Designing a minibinder against a Bacillota anti-sigma factor antagonist

A surface that mixes oily and polar groups poses a chemical problem: a binder gains by covering the hydrocarbon, but pays for each polar group that it strips of water and leaves without a partner. The site considered here, on an anti-sigma factor antagonist from Bacillota, is such a surface. It is mostly helical, with leucines and isoleucines lying among serines, glycines and a few charged residues.

The target sequence is: MELKFLKRNRTLIITIDGEIDHHTCEILRGETERALEKMGGKNIVFRMGGVSFMDSSGIGAMIGRYKDIQRLGGKIAIAEANDRVGQIFLLSAMQSLIPSFPNIDLALEYVEGGKE

The starting minibinder, 67 residues long, is: SVEKLMRRIKELIEEIAKELNKEERKKFFKKQRKAQKKYLRKNGLEGFEEELDDEFEEVEEEAEANQ

Backbone model:
Amino acid sequence: MELKFLKRNRTLIITIDGEIDHHTCEILRGETERALEKMGGKNIVFRMGGVSFMDSSGIGAMIGRYKDIQRLGGKIAIAEANDRVGQIFLLSAMQSLIPSFPNIDLALEYVEGGKE
Amino acid sequence: SVEKLMRRIKELIEEIAKELNKEERKKFFKKQRKAQKKYLRKNGLEGFEEELDDEFEEVEEEAEANQ
Repeated sequence: MELKFLKRNRTLIITIDGEIDHHTCEILRGETERALEKMGGKNIVFRMGGVSFMDSSGIGAMIGRYKDIQRLGGKIAIAEANDRVGQIFLLSAMQSLIPSFPNIDLALEYVEGGKE
Repeated sequence: SVEKLMRRIKELIEEIAKELNKEERKKFFKKQRKAQKKYLRKNGLEGFEEELDDEFEEVEEEAEANQ
């Protein structure tokens, strides 16, 4: 699993490549916390186009990040999830907390534009 | 298989419960039950809705004991 971090305006964009499982999920939690502290931001967008597989531990990690961002008054979204990853999001009802968008531009519009 | 699907759903509920307090679980699991029942109906598995409800009750009981 590889992670890349980019800040745009008030949004931390986290690009994930590889698989999200119990082991890599813990790395994702730690690196995201570190990036929020060092780079700042109020919103998160997970760019999931490179994620080939995600298990239930990945859902827990996403909820944890949702709670962190909610405390900051920001929004969180995912972008570019494939059908397999999208199915686990559907089964978990994650879209009620963390909307999924087909591309990064729509996700950024959602998280940055919530206080029009 | 149905057995695999129900086990995966239980795992999802358990992982989510680890991140939520009691009030958050009440709110989120209401939405999650609705979404999962919709999934079962779409796949012709309506007969398993009661087992799904039992799984949510079991996970909530375990979460109360551990938190």

All structures and effects on binding described here come from a prediction model, so they are plausible estimates and have not been measured. The model cannot place the starting design on the target with confidence. Each mutant is made by editing the best design so far and is judged against it.

1. Leu20→Met, in the loop between the binder's first two helices, is predicted to disfavor binding. The edit trades a branched hydrocarbon for a longer, more flexible thioether. Neither version has a reliable placement on the target, so there are no contacts to explain the difference.

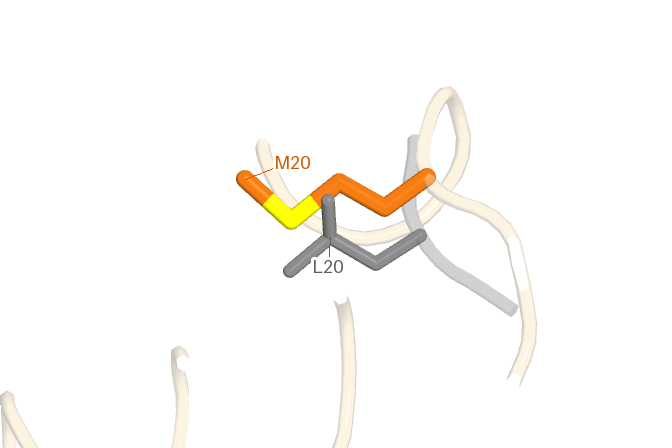
Leu20→Met, with the old binder laid onto the new pose and no target residue near enough to draw; close-ups show the old side chain in gray, the new one in orange and target residues in blue. Dashes in these pictures mark polar contacts in a single prediction; the text follows the consensus of the predictions, so the two can differ.

2. The calculations indicate that Gln32→Ser, in helix 2, disfavors complex formation. Serine has less reach than glutamine and is a poorer helix former. Either property could matter, but the binding geometry remains uncertain.

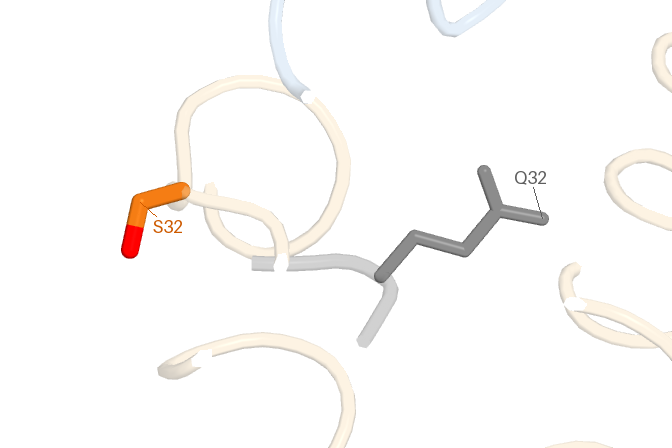
Gln32→Ser, with the old binder laid onto the new pose and no target residue within drawing distance.

3. For the Glu15→Gln mutant, altered in helix 1, the modelled interface binds worse. The amide keeps the shape of glutamate while removing its charge. With no dependable pose, the loss cannot be traced to a partner on the target.

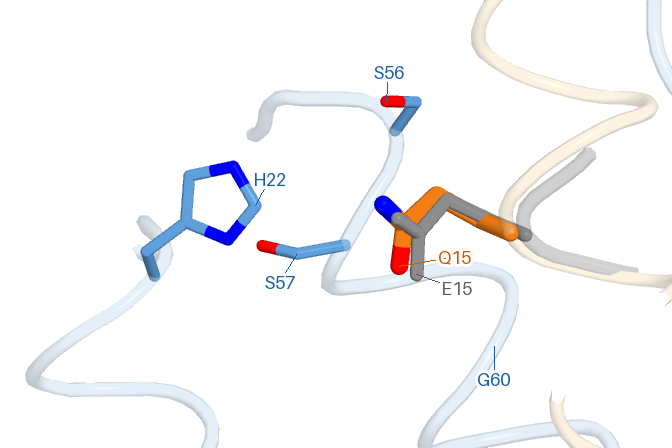
Glu15→Gln, shown with target residues His22, Ser56, Ser57 and Gly60.

4. The Glu15→Asn mutant is expected to lose affinity. This amide is one methylene shorter than glutamine and less comfortable in a helix. That is a possible cost, although the model again settles on no arrangement of the two proteins.

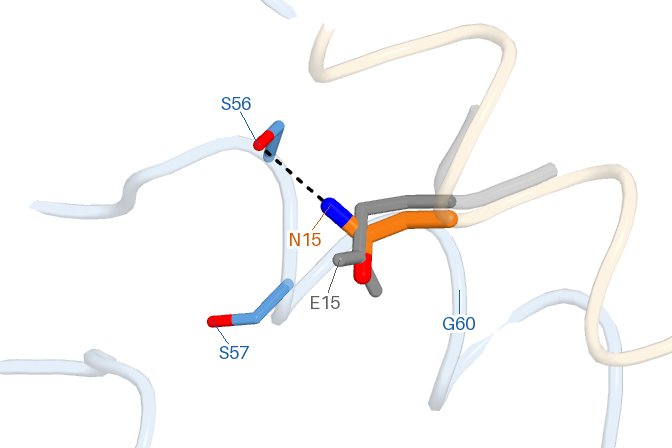
Glu15→Asn, shown with target residues Ser56, Ser57 and Gly60.

5. The binder bearing Glu15→Thr is predicted to stick less well than the starting design. Threonine branches at its beta carbon, close to the helix backbone, and the pose stays unresolved. In this background, none of the three neutral polar replacements matches glutamate.

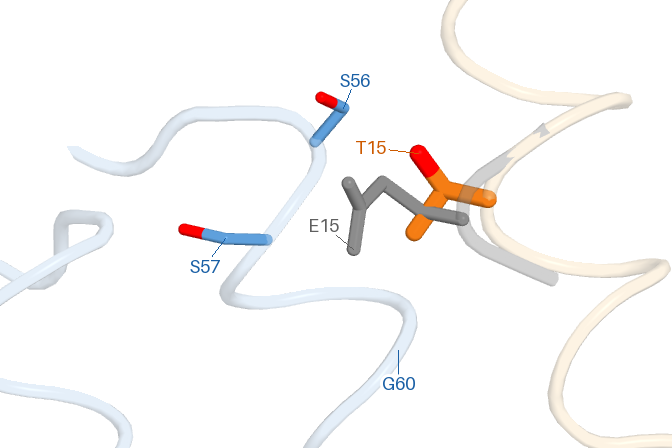
Glu15→Thr, shown with target residues Ser56, Ser57 and Gly60.

6. Leu20→Asp/Gln36→Phe disfavors binding in the model. One edit puts a charge in place of hydrocarbon in the loop, and the other puts an aromatic ring in place of an amide in helix 2. Their effects cannot be separated, and there is no trustworthy interface to inspect.

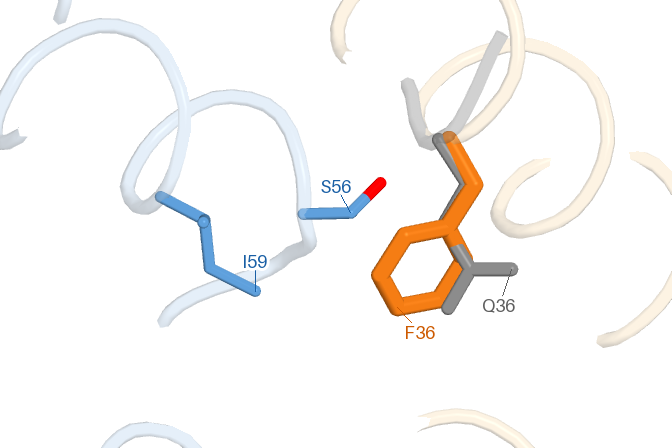
Gln36→Phe, with the old binder laid onto the new pose and target residues Ser56 and Ile59 drawn.

7. The calculations indicate that Glu11→Tyr, in helix 1, works against complex formation. A phenol ring offers more surface to bury than a carboxylate, yet the binder still finds no definite seat. The starting design remains the best design so far.

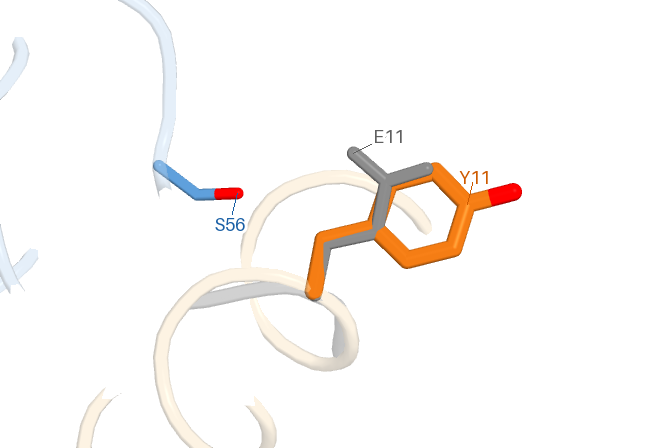
Glu11→Tyr, shown with target residue Ser56.

8. For the Ile16→Val mutant, the predicted interface binds far better. The binder now takes a confident position, with Val16 of helix 1 resting against the target's Ile63. Valine keeps the branching and hydrophobic character of isoleucine but is one carbon smaller, so it may let the helix settle closer. This is an inference, since there is no reliable Ile16 complex for comparison. Val16 is carried forward.

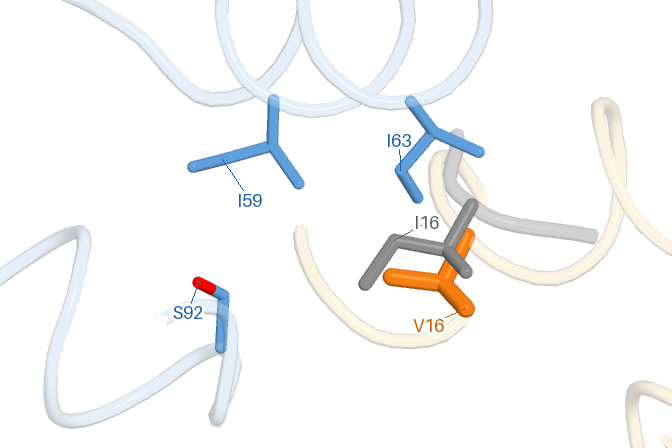
Ile16→Val, shown with target residues Ile59, Ile63 and Ser92.

9. The Gln36→Trp/Tyr39→Met mutant is expected to lose a great deal of affinity. Both original residues, in helix 2, lie against the target's Leu91, and Gln36 also hydrogen bonds to its backbone. After the edits, the complex is no longer well defined. Tryptophan probably cannot reproduce the geometry of the amide, and methionine lacks the flat face of tyrosine, but either edit could be responsible.

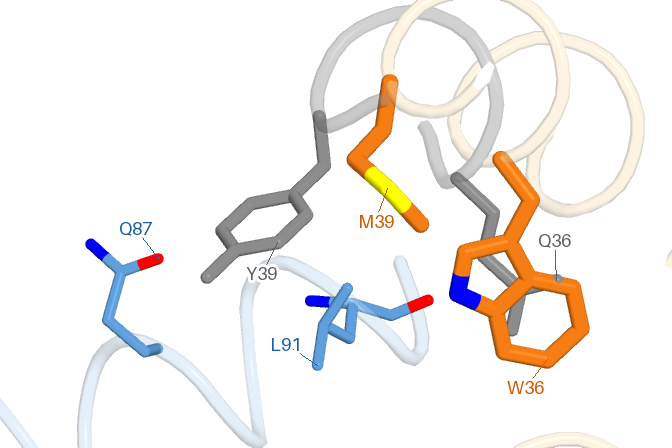
Gln36→Trp/Tyr39→Met, shown with target residues Gln87 and Leu91.

10. The binder bearing Glu24→Arg is computed to stick far worse than the best design so far. Glu24, in helix 2, forms a salt bridge with the target's Lys67. Reversing the charge presumably turns that attraction into repulsion, which would explain why the model can no longer place the binder.

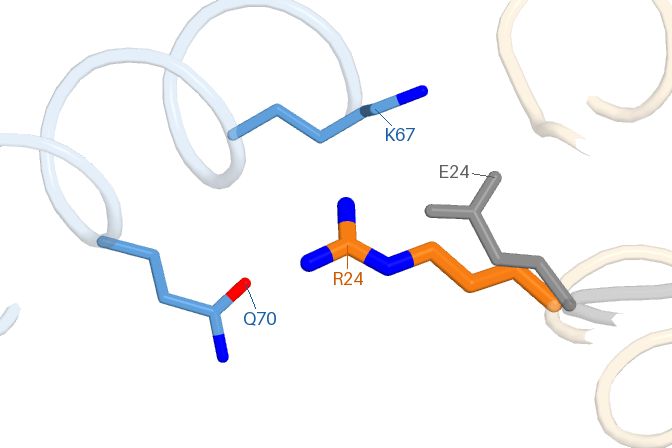
Glu24→Arg, with the mutant laid onto the earlier design's pose and target residues Lys67 and Gln70 drawn.

11. Glu15→Arg, within the binding region, is predicted to disfavor binding strongly. Glu15 sits against the target's Ser56 and Ser57, whereas the arginine mutant has no clear pose. A long cationic side chain may be hard to fit there, particularly with the target's Arg29 nearby.

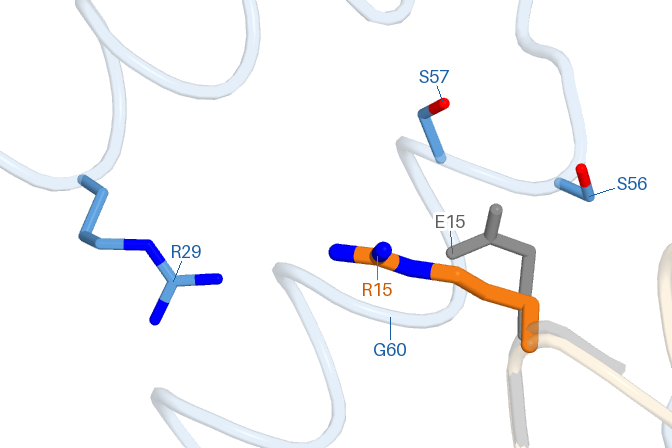
Glu15→Arg, shown with target residues Arg29, Ser56, Ser57 and Gly60.

12. The calculations indicate that Glu15→Asp/Glu19→Trp greatly disfavors complex formation. Glu19, in helix 1, makes a salt bridge with the target's Arg29, covers its Gly60 and Ile63, and has a backbone hydrogen bond to its Lys67. Tryptophan cannot keep the ion pair and may crowd this spot, while aspartate shortens the reach of position 15 toward the target's serines. Confidence in the pose disappears, and neither edit can be blamed alone.

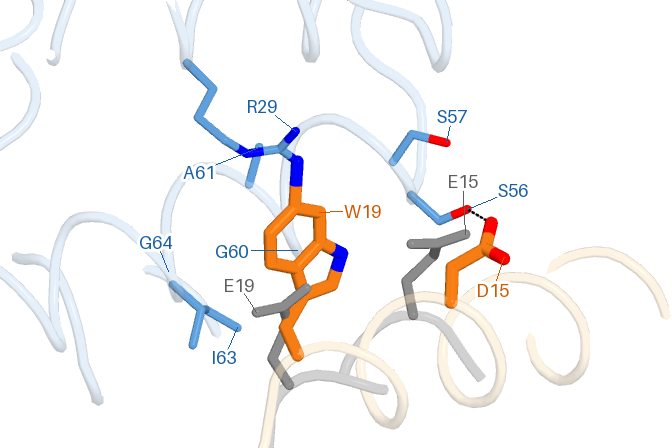
Glu15→Asp/Glu19→Trp, shown with target residues including Arg29, Ser56, Ser57, Gly60 and Ile63.

13. For the Tyr39→Glu mutant, the modelled interface binds far worse. Tyr39 leans on the target's Leu91, and with glutamate in its place no convincing complex emerges. A carboxylate is a poor partner for leucine and is costly to remove from water, which suggests that this position needs a broad, largely nonpolar surface.

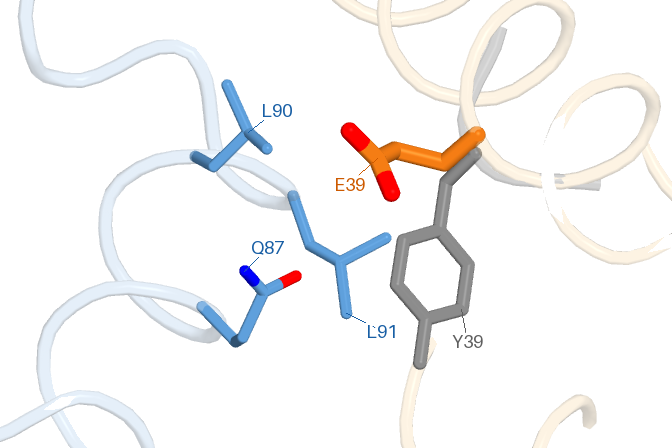
Tyr39→Glu, with the mutant laid onto the earlier design's pose and target residues Gln87, Leu90 and Leu91 drawn.

14. The Glu11→Leu/Lys31→Asn mutant is expected to suffer a large loss of affinity. Glu11 only grazes the target's Ser56, and Lys31, in helix 2, just brushes its Ala93 and Ser96. Such light contacts do not explain why the mutant loses its defined pose. Asparagine might weaken helix 2, but that edit is not tested alone.

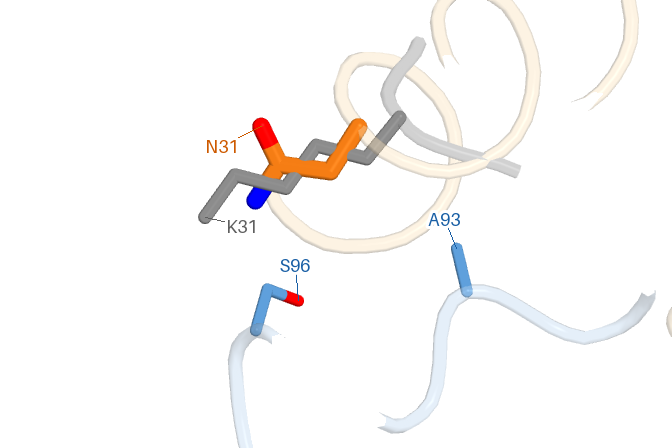
Lys31→Asn, shown with target residues Ala93 and Ser96.

15. The binder bearing Gln36→Phe is predicted to stick far worse than the best design so far. Phenylalanine cannot make the hydrogen bond that Gln36 forms with the backbone of the target's Leu91, and the placement becomes unreliable. Mutants 6 and 9 also put a ring here, but this one isolates the position. The likely lesson is that a residue beside a leucine may be serving its backbone, so extra hydrophobic bulk need not help.

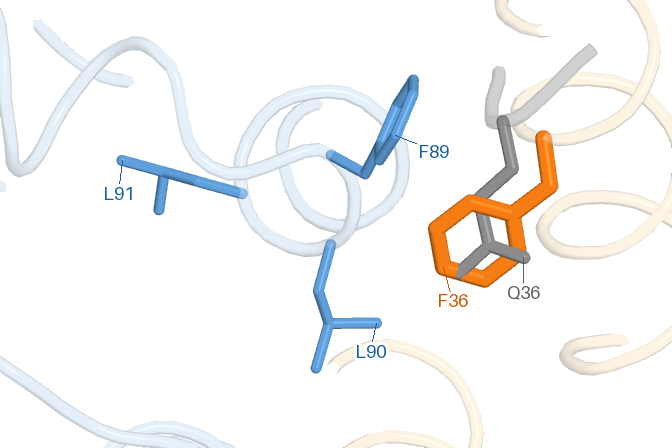
Gln36→Phe, shown with target residues Phe89, Leu90 and Leu91.

16. Arg8→Phe, in helix 1, is predicted to favor binding. Arginine touches the target's Ile88, while the ring reaches its Ser56 and Leu91 as well. Phenylalanine plausibly covers this aliphatic patch without the cost of partly burying a charge. Elsewhere, binder Glu11 gains a hydrogen bond to target Ser56, binder Leu20 meets target Ile63, and target Ser92 exchanges its contact with binder Phe28 for one with Leu12. Phe8 joins Val16 in the best design so far.

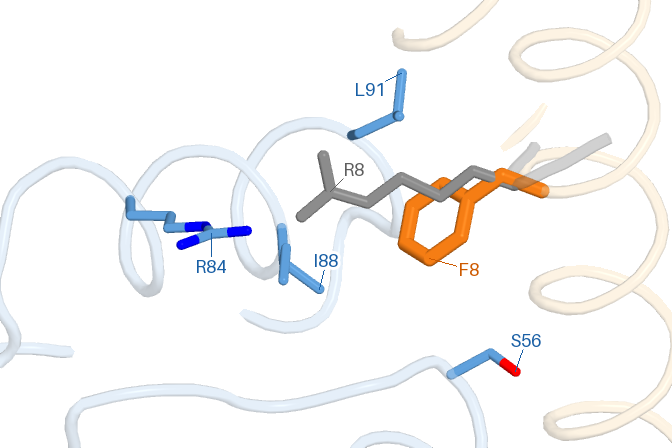
Arg8→Phe, shown with target residues Ser56, Arg84, Ile88 and Leu91.

17. The calculations indicate that Glu11→Arg disfavors complex formation. The hydrogen bond from Glu11 to the target's Ser56 gives way to a glancing contact. Size and charge change too, so this mutant alone cannot show that the missing bond is the cause.

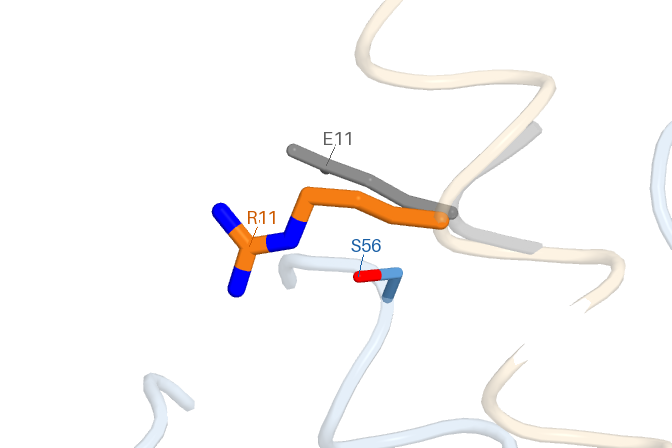
Glu11→Arg, shown with target residue Ser56.

18. For the Glu15→Gln/Phe28→His mutant, the computed interface binds far better. Gln15 lies against the target's Ser56 and Ser57, just as glutamate does. In helix 2, Phe28 contacts the target's Ala93, Met94 and Leu97. His28 gives up Met94 but keeps the other two, and adds hydrogen bonds to the target's Ser96 and the backbone of its Ser92. Binder Tyr39 also reaches target Gln87, while binder Phe8 and Leu12 lose touch with target Leu91 and Ser92, respectively. A ring that both packs and hydrogen bonds is an attractive explanation, especially as Glu15→Gln alone fares worse in mutant 3. That test uses a different background, however, so the credit belongs to the pair. Both edits are kept.

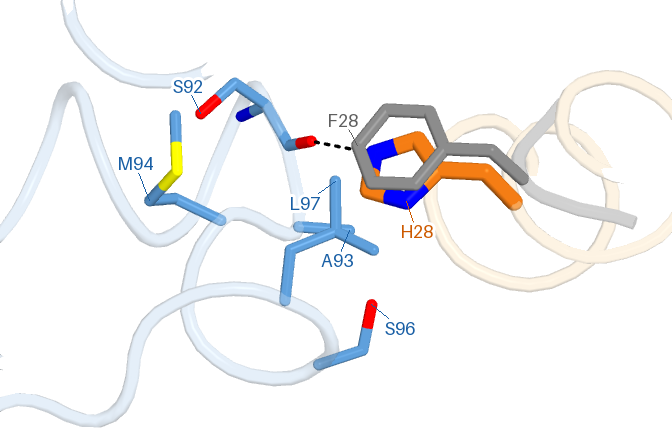
Phe28→His, shown with target residues Ser92, Ala93, Met94, Ser96 and Leu97.

19. The Glu11→Gly mutant is expected to keep about the affinity of the best design so far. Glycine loses the hydrogen bond to the target's Ser56 and hardly reaches that residue, so the bond appears dispensable. The setbacks with tyrosine and arginine here may therefore reflect what those larger side chains introduce. With no clear gain, Glu11 stays.

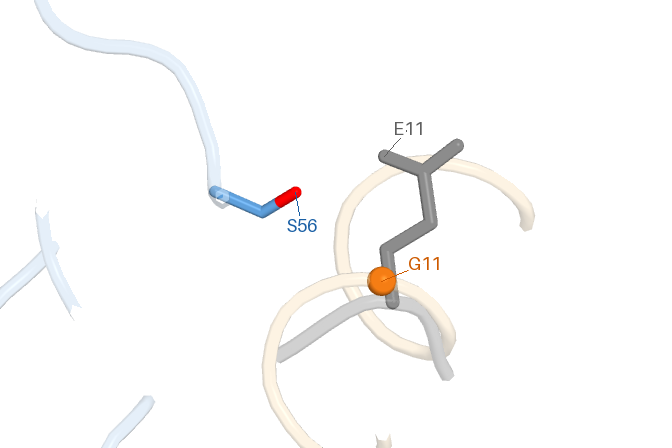
Glu11→Gly, shown with target residue Ser56.

The best design overall is mutant 18, which carries Arg8→Phe/Glu15→Gln/Ile16→Val/Phe28→His. It has a confidently modelled interface and is predicted to bind far better than the starting design.

Its sequence is: SVEKLMRFIKELIEQVAKELNKEERKKHFKKQRKAQKKYLRKNGLEGFEEELDDEFEEVEEEAEANQ

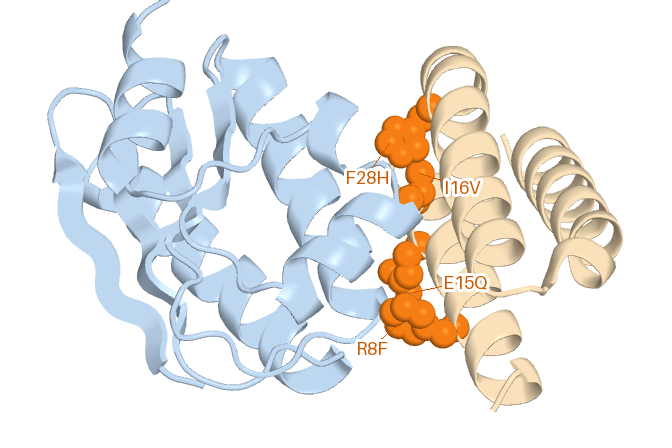
The whole final complex, with the target in pale blue, the binder in pale orange and the side chains that differ from the start as orange spheres.

What this target wants, according to the predictions, is a pair of helices that combine fitted nonpolar contacts with well-placed polar groups. On binder helix 1, they favor an aromatic ring at position 8, against the target's Asp55, Ser56 and Ile88, and a small branched hydrophobe at position 16, against its Ile63. Between them, binder Leu12, which is never varied, covers the target's Ser56, Ile59 and Leu91. Glutamine at binder position 15 is favored in combination with histidine at 28, whose polar ring suits the target's stretch from Ser92 to Leu97.

On the rest of binder helix 2, the predictions favor an acid at position 24 for the target's Lys67, an amide at 36 for the backbone of its Leu91, and tyrosine at 39 over its Gln87 and Leu91. They argue against arginine at binder positions 11, 15 and 24, an aromatic ring at 36, an acid at 39, and even the one extra carbon of isoleucine at 16. Glu19 and Lys31 of the binder are prudent to keep, although the evidence for each comes only from paired edits.